User: The target is Natterin-3 from Termitoidae.

Target sequence: MSGACWVGAAYGSVPEGAVHAGYDKDGGRLFVGRTFYESDIMPAKIVPNQGTAYVSYDGQEHPVMHYEVLCNVESLWKTARDGRVPPNALHVGCTKIGERLYVGRVSHDGTLTPGKVHPSHRVCYIPYDGLEIPFKEYEVLVTK

Starting nanobody, numbered sequentially: EVQLVESGGGLVQAGGSLRLSCVASGITIANDVVAWYRQPPGNERDWVATIFSGVPYYADSVKGRFTVSRDNAKNTLYLQMNSLEPEDTATYYCWDLDAGIWGQGTLVTVSS

Folding the sequences together gives this model.
């Protein structure tokens, strides 16, 4: 069974083969990451142009300097809503009680920003402009 | 067949030690995010420890007493539990995030 390849990286770096998730306001590319944060393993927005990555947690956007980068998989995105994910959604993380977290992304404020789908909260959260912003409609990263 | 099998649980007196093992078969855990969770009797499952990107992380309640480690040659995840307290009584589960699978659990009972 083929699976995602996760490569450790830091300070905004991404290795060859990193999966593109979208773009920032300046046109800079954004990438899919994950990191340990506050007892969760969660999706991260990697921002090479800023030399950092971000997670959303407890209403806020938080910088994280160390993370793993998703590499060498075909990215395919499916629309979803209300915390739902398709059966082939790539599960990327978990909460401290073991609930799975998934990679989502949202078109927002001229960006296409990756975030975390939190099924029990029925939203996808994105880290954006200092905030953790919930969206009921989003795309989910899936595997073929 | 892909599975995780925990062992090493049992009855131990407070202050004692146990080492739990989780042997993976059908998958290789060397580069996966792996973790231990526990479920106390009558309570929700709760996070204990994780190895993420080679770095161990611990719940506050077990820091300094428990050590998670992985032996890649044996495809095995370990949890060394020292200075056990009655509150550590639980079924302990091994979890591989990337494979999406749980073990069946091993019961640890700490008597006072």
């Amino acid at each position: 069974m083929s699976g995602a390849c996760w490569v450790g990286a830091a300070y905004g770096s991404v290795p060859e083969g990193a999966v593109h998730a979208g773009y920032d306001k300046d046109g800079g590319r954004l990438f899919v990451g994950r990191t340990f944060y506050e007892s969760d393993i969660m999706p991260a927005k990697i921002v090479p142009n800023q030399g950092t990555a971000y997670v959303s947690y407890d209403g806020q956007e938080h910088p994280v300097m160390h993370y793993e980068v998703l590499c060498n998989v075909e990215s395919l995105w499916k629309t979803a809503r209300d915390g739902r994910v398709p059966p082939n959604a790539l599960h990327v993380g978990c909460t401290k009680i073991g609930e799975r977290l998934y990679v989502g992304r949202v078109s927002h404020d001229g960006t296409l920003t990756p975030g975390k789908v939190h099924p029990s909260h029925r939203v996808c959260y994105i880290p954006y402009d200092g905030l953790e912003i919930p969206f009921k409609e989003y795309e989910v990263l899936v595997t073929k | 067949e892909v599975q995780l099998v925990e062992s090493g649980g049992g009855l131990v007196q407070a202050g004692g030690s146990l080492r739990l093992s989780c042997v993976a078969s059908g998958i290789t855990i060397a580069n996966d995010v792996v973790a231990w969770y526990r479920q106390p009797p009558g309570n929700e499952r709760d996070w204990v420890a994780t190895i993420f990107s080679g770095v161990p992380y611990y719940a506050d309640s077990v820091k300094g007493r428990f050590t998670v480690s992985r032996d890649n040659a044996k495809n095995t995840l370990y949890l060394q539990m020292n200075s056990l307290e009655p509150e550590d009584t639980a079924t302990y589960y091994c979890w591989d995030l990337d494979a999406g699978i749980w073990g069946q659990g091993t019961l640890v009972t700490v008597s006072s």

Advisor: All structures and binding effects here are computational predictions, not experimental measurements.

User: What does F52Q do in the first round?

Advisor: The nanobody is predicted to bind much more weakly. Its F52, in CDR2, lies against target R34, T35, F36, I41 and E68, and the glutamine variant has no reliable pose. A flexible, polar amide is probably a poor substitute for a flat ring on this partly nonpolar patch.

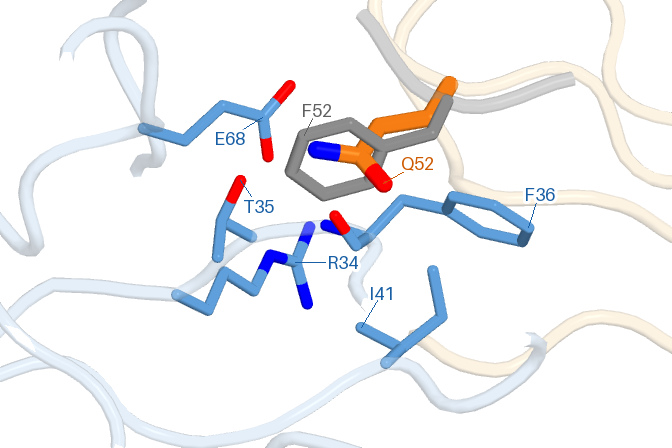
F52Q laid onto the earlier pose near target R34, F36 and I41, with the old side chain gray, the new one orange and target residues blue. Here and below, any dashes link polar atoms that lie close in one sampled model; the text goes by what most predictions agree on, which may be fewer bonds.

User: What about L97F, in CDR3?

Advisor: Predicted affinity is lower. Binder L97 nestles against target I41, V92 and G93, whereas the phenylalanine variant cannot be placed with confidence. The rigid ring may be too bulky for the space that leucine fills.

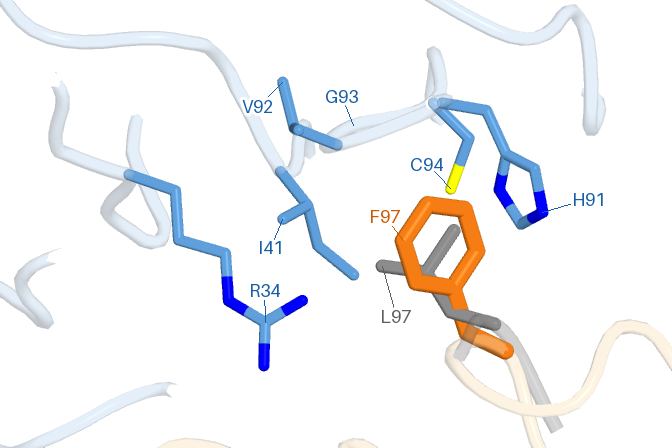
L97F with target I41, V92 and G93.

User: And G100R, further along that loop?

Advisor: The modelled interaction gets weaker. The backbone of binder G100 hydrogen-bonds to target R100, and with arginine there is no dependable pose. Repulsion between the two positive side chains is a plausible cause.

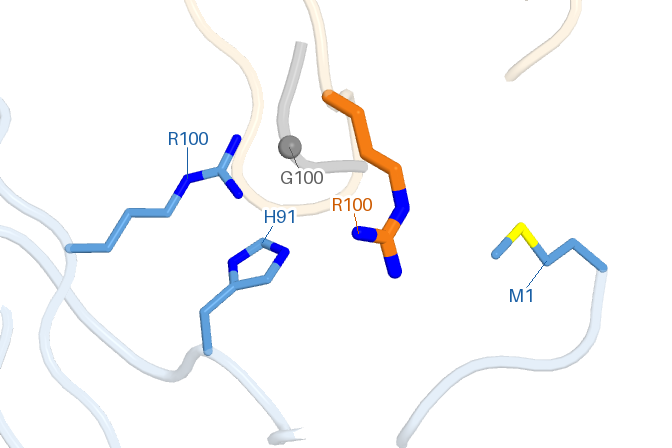
G100R laid onto the earlier pose, near target H91 and R100.

User: How does F52Y fare?

Advisor: The modelled interface deteriorates sharply. Tyrosine adds only a hydroxyl to the ring that sits against target R34, F36 and I41, yet the binding mode becomes uncertain. The site may have little tolerance for extra length or polarity.

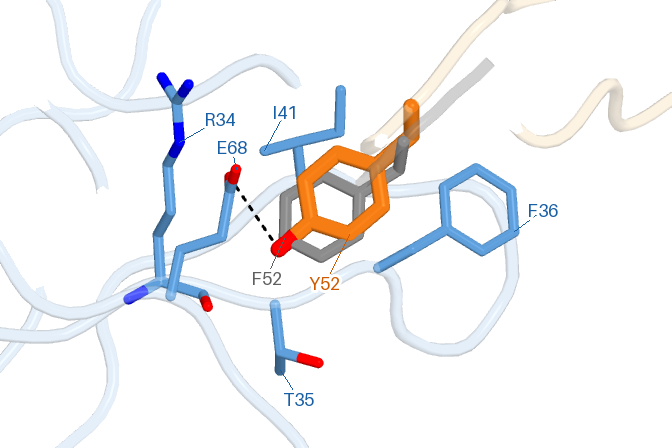
F52Y with target R34, F36, I41 and E68.

User: What happens with D98N?

Advisor: Predicted affinity decreases steeply. Binder D98, in CDR3, forms a salt bridge with target R34, and the asparagine variant yields no trustworthy pose. Since asparagine is about the same size but neutral, the negative charge seems to be what matters.

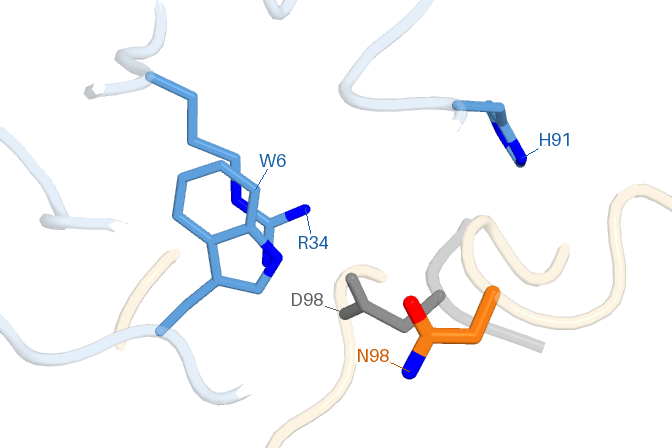
D98N with target W6, R34 and H91.

User: What does G100W do?

Advisor: Predicted affinity is about the same, so the starting sequence remains the working design. Tryptophan trades the backbone hydrogen bond for packing on target H91, C94 and R100, and binder L97 reaches target C94. However, binder Y37 loses its hydrogen bond to the target's T95 backbone and its contacts with I97 and G98. The gains and losses appear to cancel.

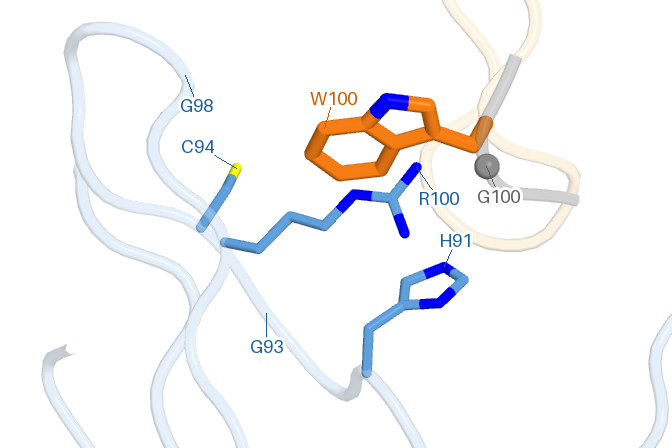
G100W with target H91, C94 and R100.

User: What about T50Y, in CDR2?

Advisor: This variant is predicted to bind much more tightly and becomes the working design. Binder T50 only grazes target I41, whereas tyrosine rests against F36, S39, I41 and C94 and hydrogen-bonds to the S39 backbone. Binder F52 gives up its contact with target F36, but filling an underused space with a ring and a polar anchor apparently outweighs that.

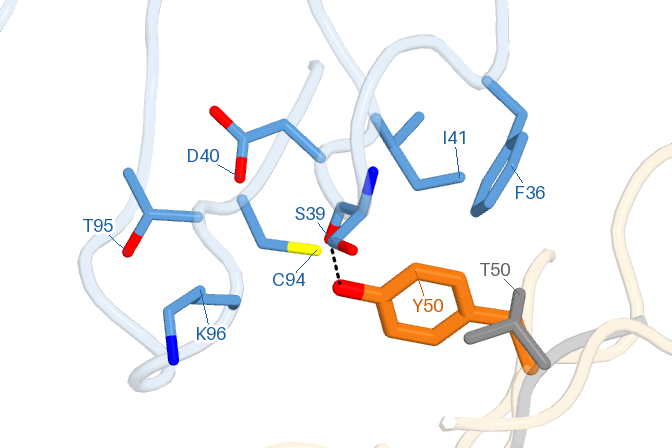
T50Y with target F36, S39, I41 and C94.

User: With Y50 in place, how does S53N compare?

Advisor: Predicted affinity decreases. The side chain of binder S53, in CDR2, hydrogen-bonds to target E68. Asparagine still touches E68, but the bond now comes from the binder's backbone. The short hydroxyl is probably better placed to meet the carboxylate than the longer amide.

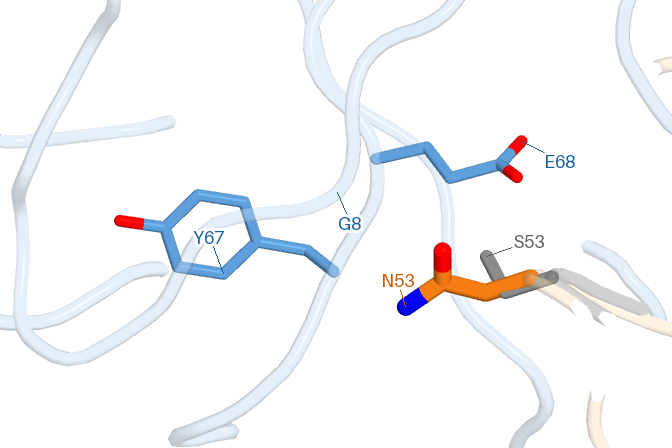
S53N with target Y67 and E68.

User: And F52Y on this working design?

Advisor: The modelled interaction gets much weaker. Tyrosine hydrogen-bonds to the target's R34 backbone and contacts T35, F36, I41 and E68, but its former packing on R34 is gone. Binder Y50 also stops packing on target S39, and binder W95 leaves target C94. Accommodating the hydroxyl may shift the neighbours, at a cost the new bond does not repay.

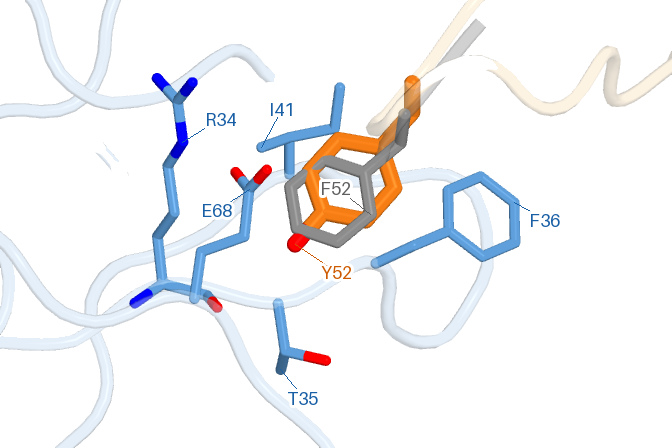
F52Y with target R34, T35, F36 and I41.

User: What comes of Y57G?

Advisor: Predicted affinity is far lower. Binder Y57, in CDR2, leans on target F36, and with glycine no convincing pose emerges. Removing the side chain takes away nonpolar cover for F36 and may also loosen the binder's backbone.

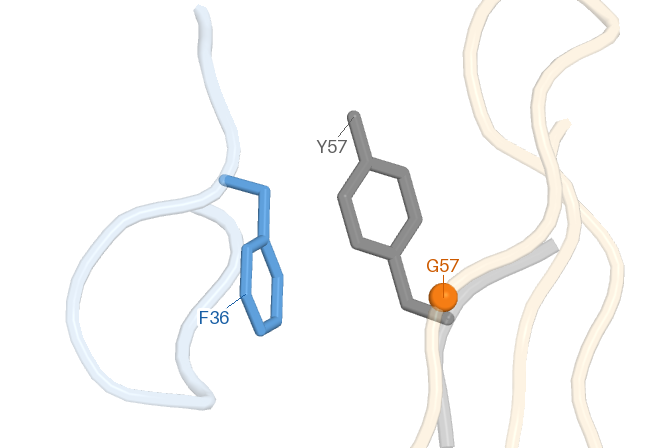
Y57G with target F36.

User: And I101L, in CDR3?

Advisor: The modelled interface is essentially unchanged, and the mutation is not kept. Binder I101 merely brushes target R100, and leucine makes no consistent contact. Binder Y50 gains a hydrogen bond to the target's T95 backbone without evident benefit. Position 101 seems too peripheral for this swap to matter.

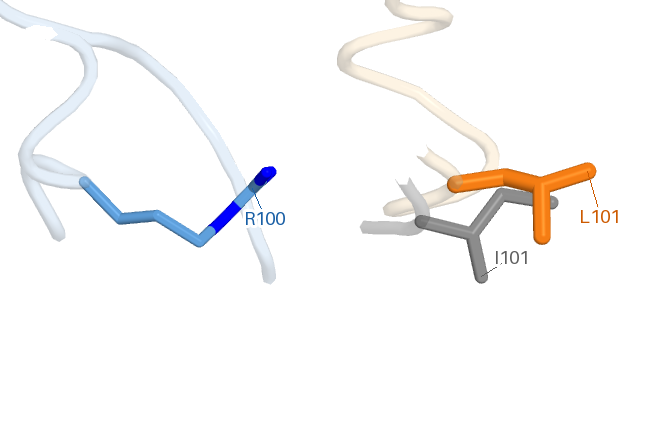
I101L with target R100.

User: What is the effect of D98G?

Advisor: The nanobody is predicted to bind far more weakly. The salt bridge to target R34 disappears, glycine hardly reaches target H91, and binder L97 slips off target I41. Binder Y50 bonds to the target's T95 backbone and binder F52 regains target F36, but these do not compensate. As with asparagine, the missing charge is the likely problem.

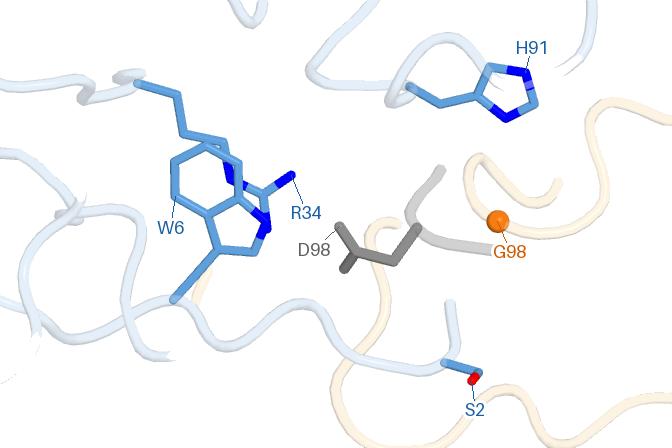
D98G with target R34 and H91.

User: How about Y50M?

Advisor: The modelled interface deteriorates substantially. Methionine still contacts target F36 and I41, but loses C94 and S39, including the hydrogen bond. Binder F52 returns to target F36. A nonpolar chain apparently does only part of tyrosine's job.

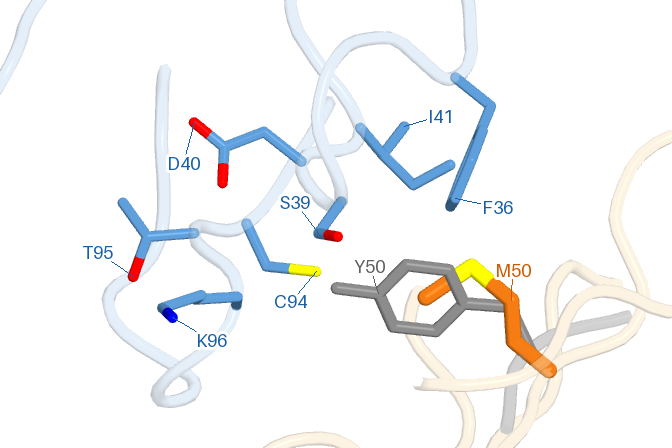
Y50M with target F36, S39, I41 and C94.

User: What does Y57L give?

Advisor: Predicted affinity increases, and the working design is now T50Y/Y57L. Leucine lies against target F36 just as tyrosine does, so the contacts do not explain the gain. Taken with the glycine result, it suggests that this position needs a nonpolar surface, though not necessarily an aromatic one.

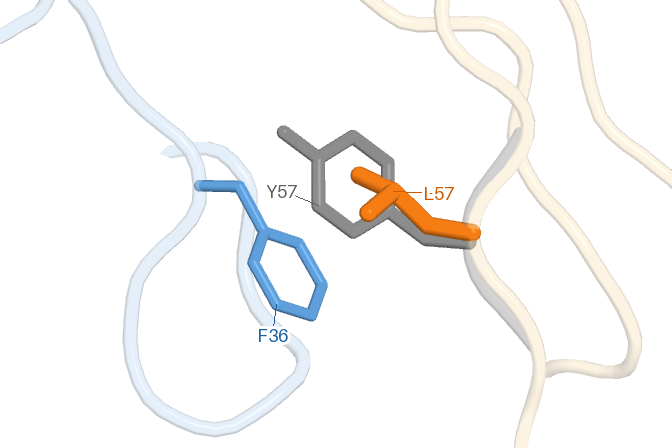
Y57L with target F36.

User: And Y50V on that background?

Advisor: Predicted affinity is much lower. Valine keeps only target F36, giving up I41, C94 and both the packing and the hydrogen bond at S39, while binder F52 again moves onto target F36. Like the original threonine, valine looks too short to span the site.

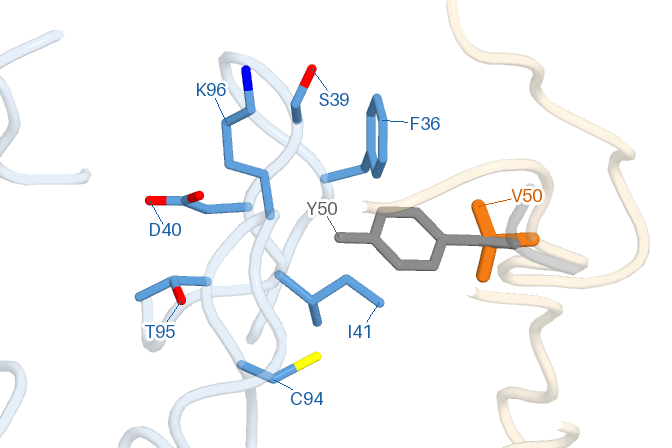
Y50V with target F36, S39, I41 and C94.

User: What happens with L97W?

Advisor: The modelled interaction gets far weaker. In the working design, binder L97 fits against target I41, V92, G93 and C94, while the tryptophan variant has no credible pose. Together with phenylalanine, this points to a spot too confined for aromatic rings.

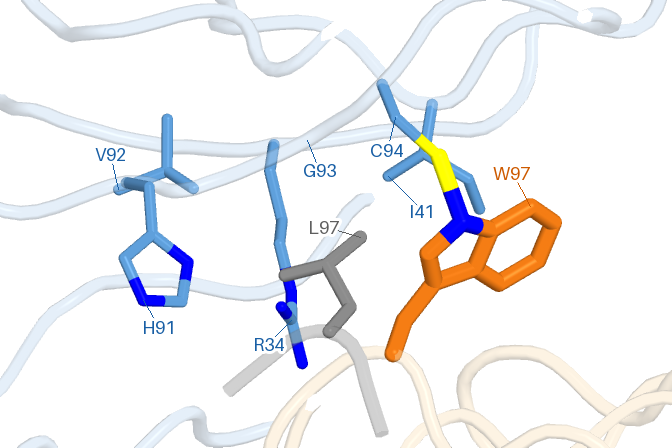
L97W with target I41, V92, G93 and C94.

User: How does Y50F compare?

Advisor: It is predicted to bind much more weakly. Phenylalanine retains target I41 and C94 but loses F36 and S39, along with the hydrogen bond. A new salt bridge between binder D46 and target K96 does not make up for that. Only the hydroxyl has been removed, so it probably both supplies the bond and holds the ring in position.

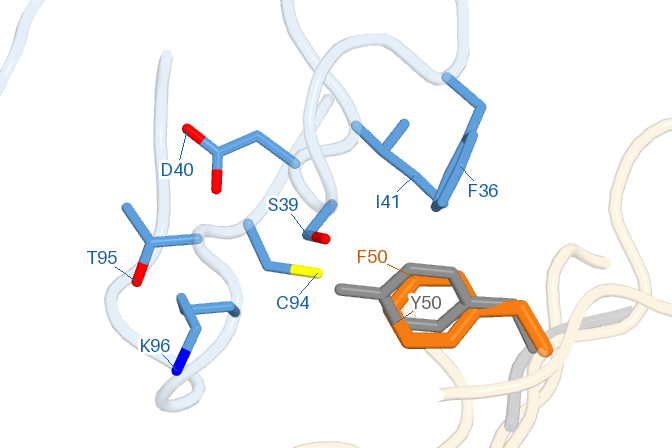
Y50F with target F36, S39, I41 and C94.

User: And G100D?

Advisor: The modelled interface improves, and the mutation joins the working design. In place of glycine's backbone hydrogen bond, aspartate forms a salt bridge with target R100 and contacts both it and H91. Binder W95 also gains target G98, and the backbone of binder L97 bonds to target H91. Charge complementarity would fit all three substitutions here, with acidic ahead of neutral and neutral ahead of basic.

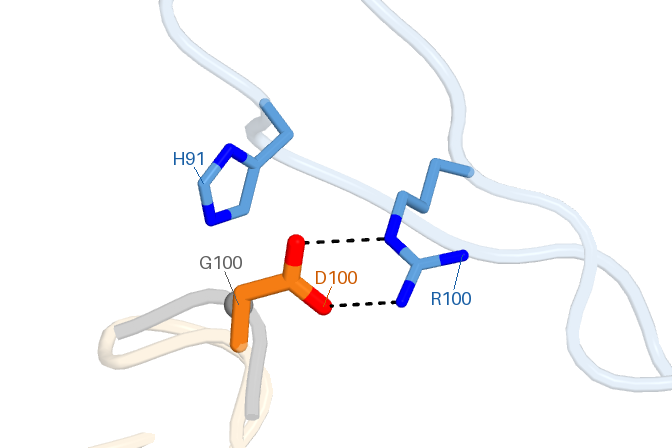
G100D with target H91 and R100.

User: Which design is best overall, and what does this target want from a binder?

Advisor: The best is T50Y/Y57L/G100D, which has a confidently modelled interface and is predicted to bind much more tightly than the start.

Final sequence: EVQLVESGGGLVQAGGSLRLSCVASGITIANDVVAWYRQPPGNERDWVAYIFSGVPLYADSVKGRFTVSRDNAKNTLYLQMNSLEPEDTATYYCWDLDADIWGQGTLVTVSS

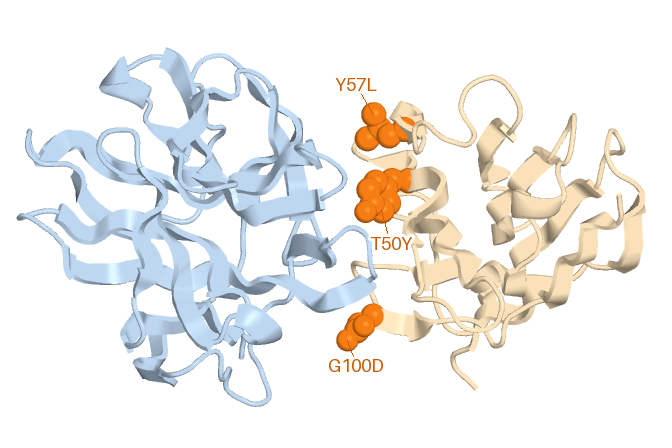
The final complex, with the target pale blue, the binder pale orange and side chains that differ from the start as orange spheres.

The predictions favor close packing over target F36, I41 and C94. In the binder's CDR2, that means tyrosine at 50, with both its ring and its hydroxyl for the target's S39 backbone, phenylalanine at 52 and leucine at 57. Serine at 53 suits target E68.

In CDR3, they favor leucine at 97, beside target G93 and C94, and aspartates at 98 and 100 to pair with target R34 and R100. Binder Y37, R45 and W47 hydrogen-bond to the backbone of target T95, I97 and K96, respectively, and binder W95 rests on target C94, though none of these four binder positions is varied.

The changes to avoid, by these predictions, are shorter or hydroxyl-free side chains at binder position 50, glutamine or tyrosine at 52, asparagine at 53, glycine at 57, aromatic bulk at 97, loss of the charge at 98 and a positive charge at 100.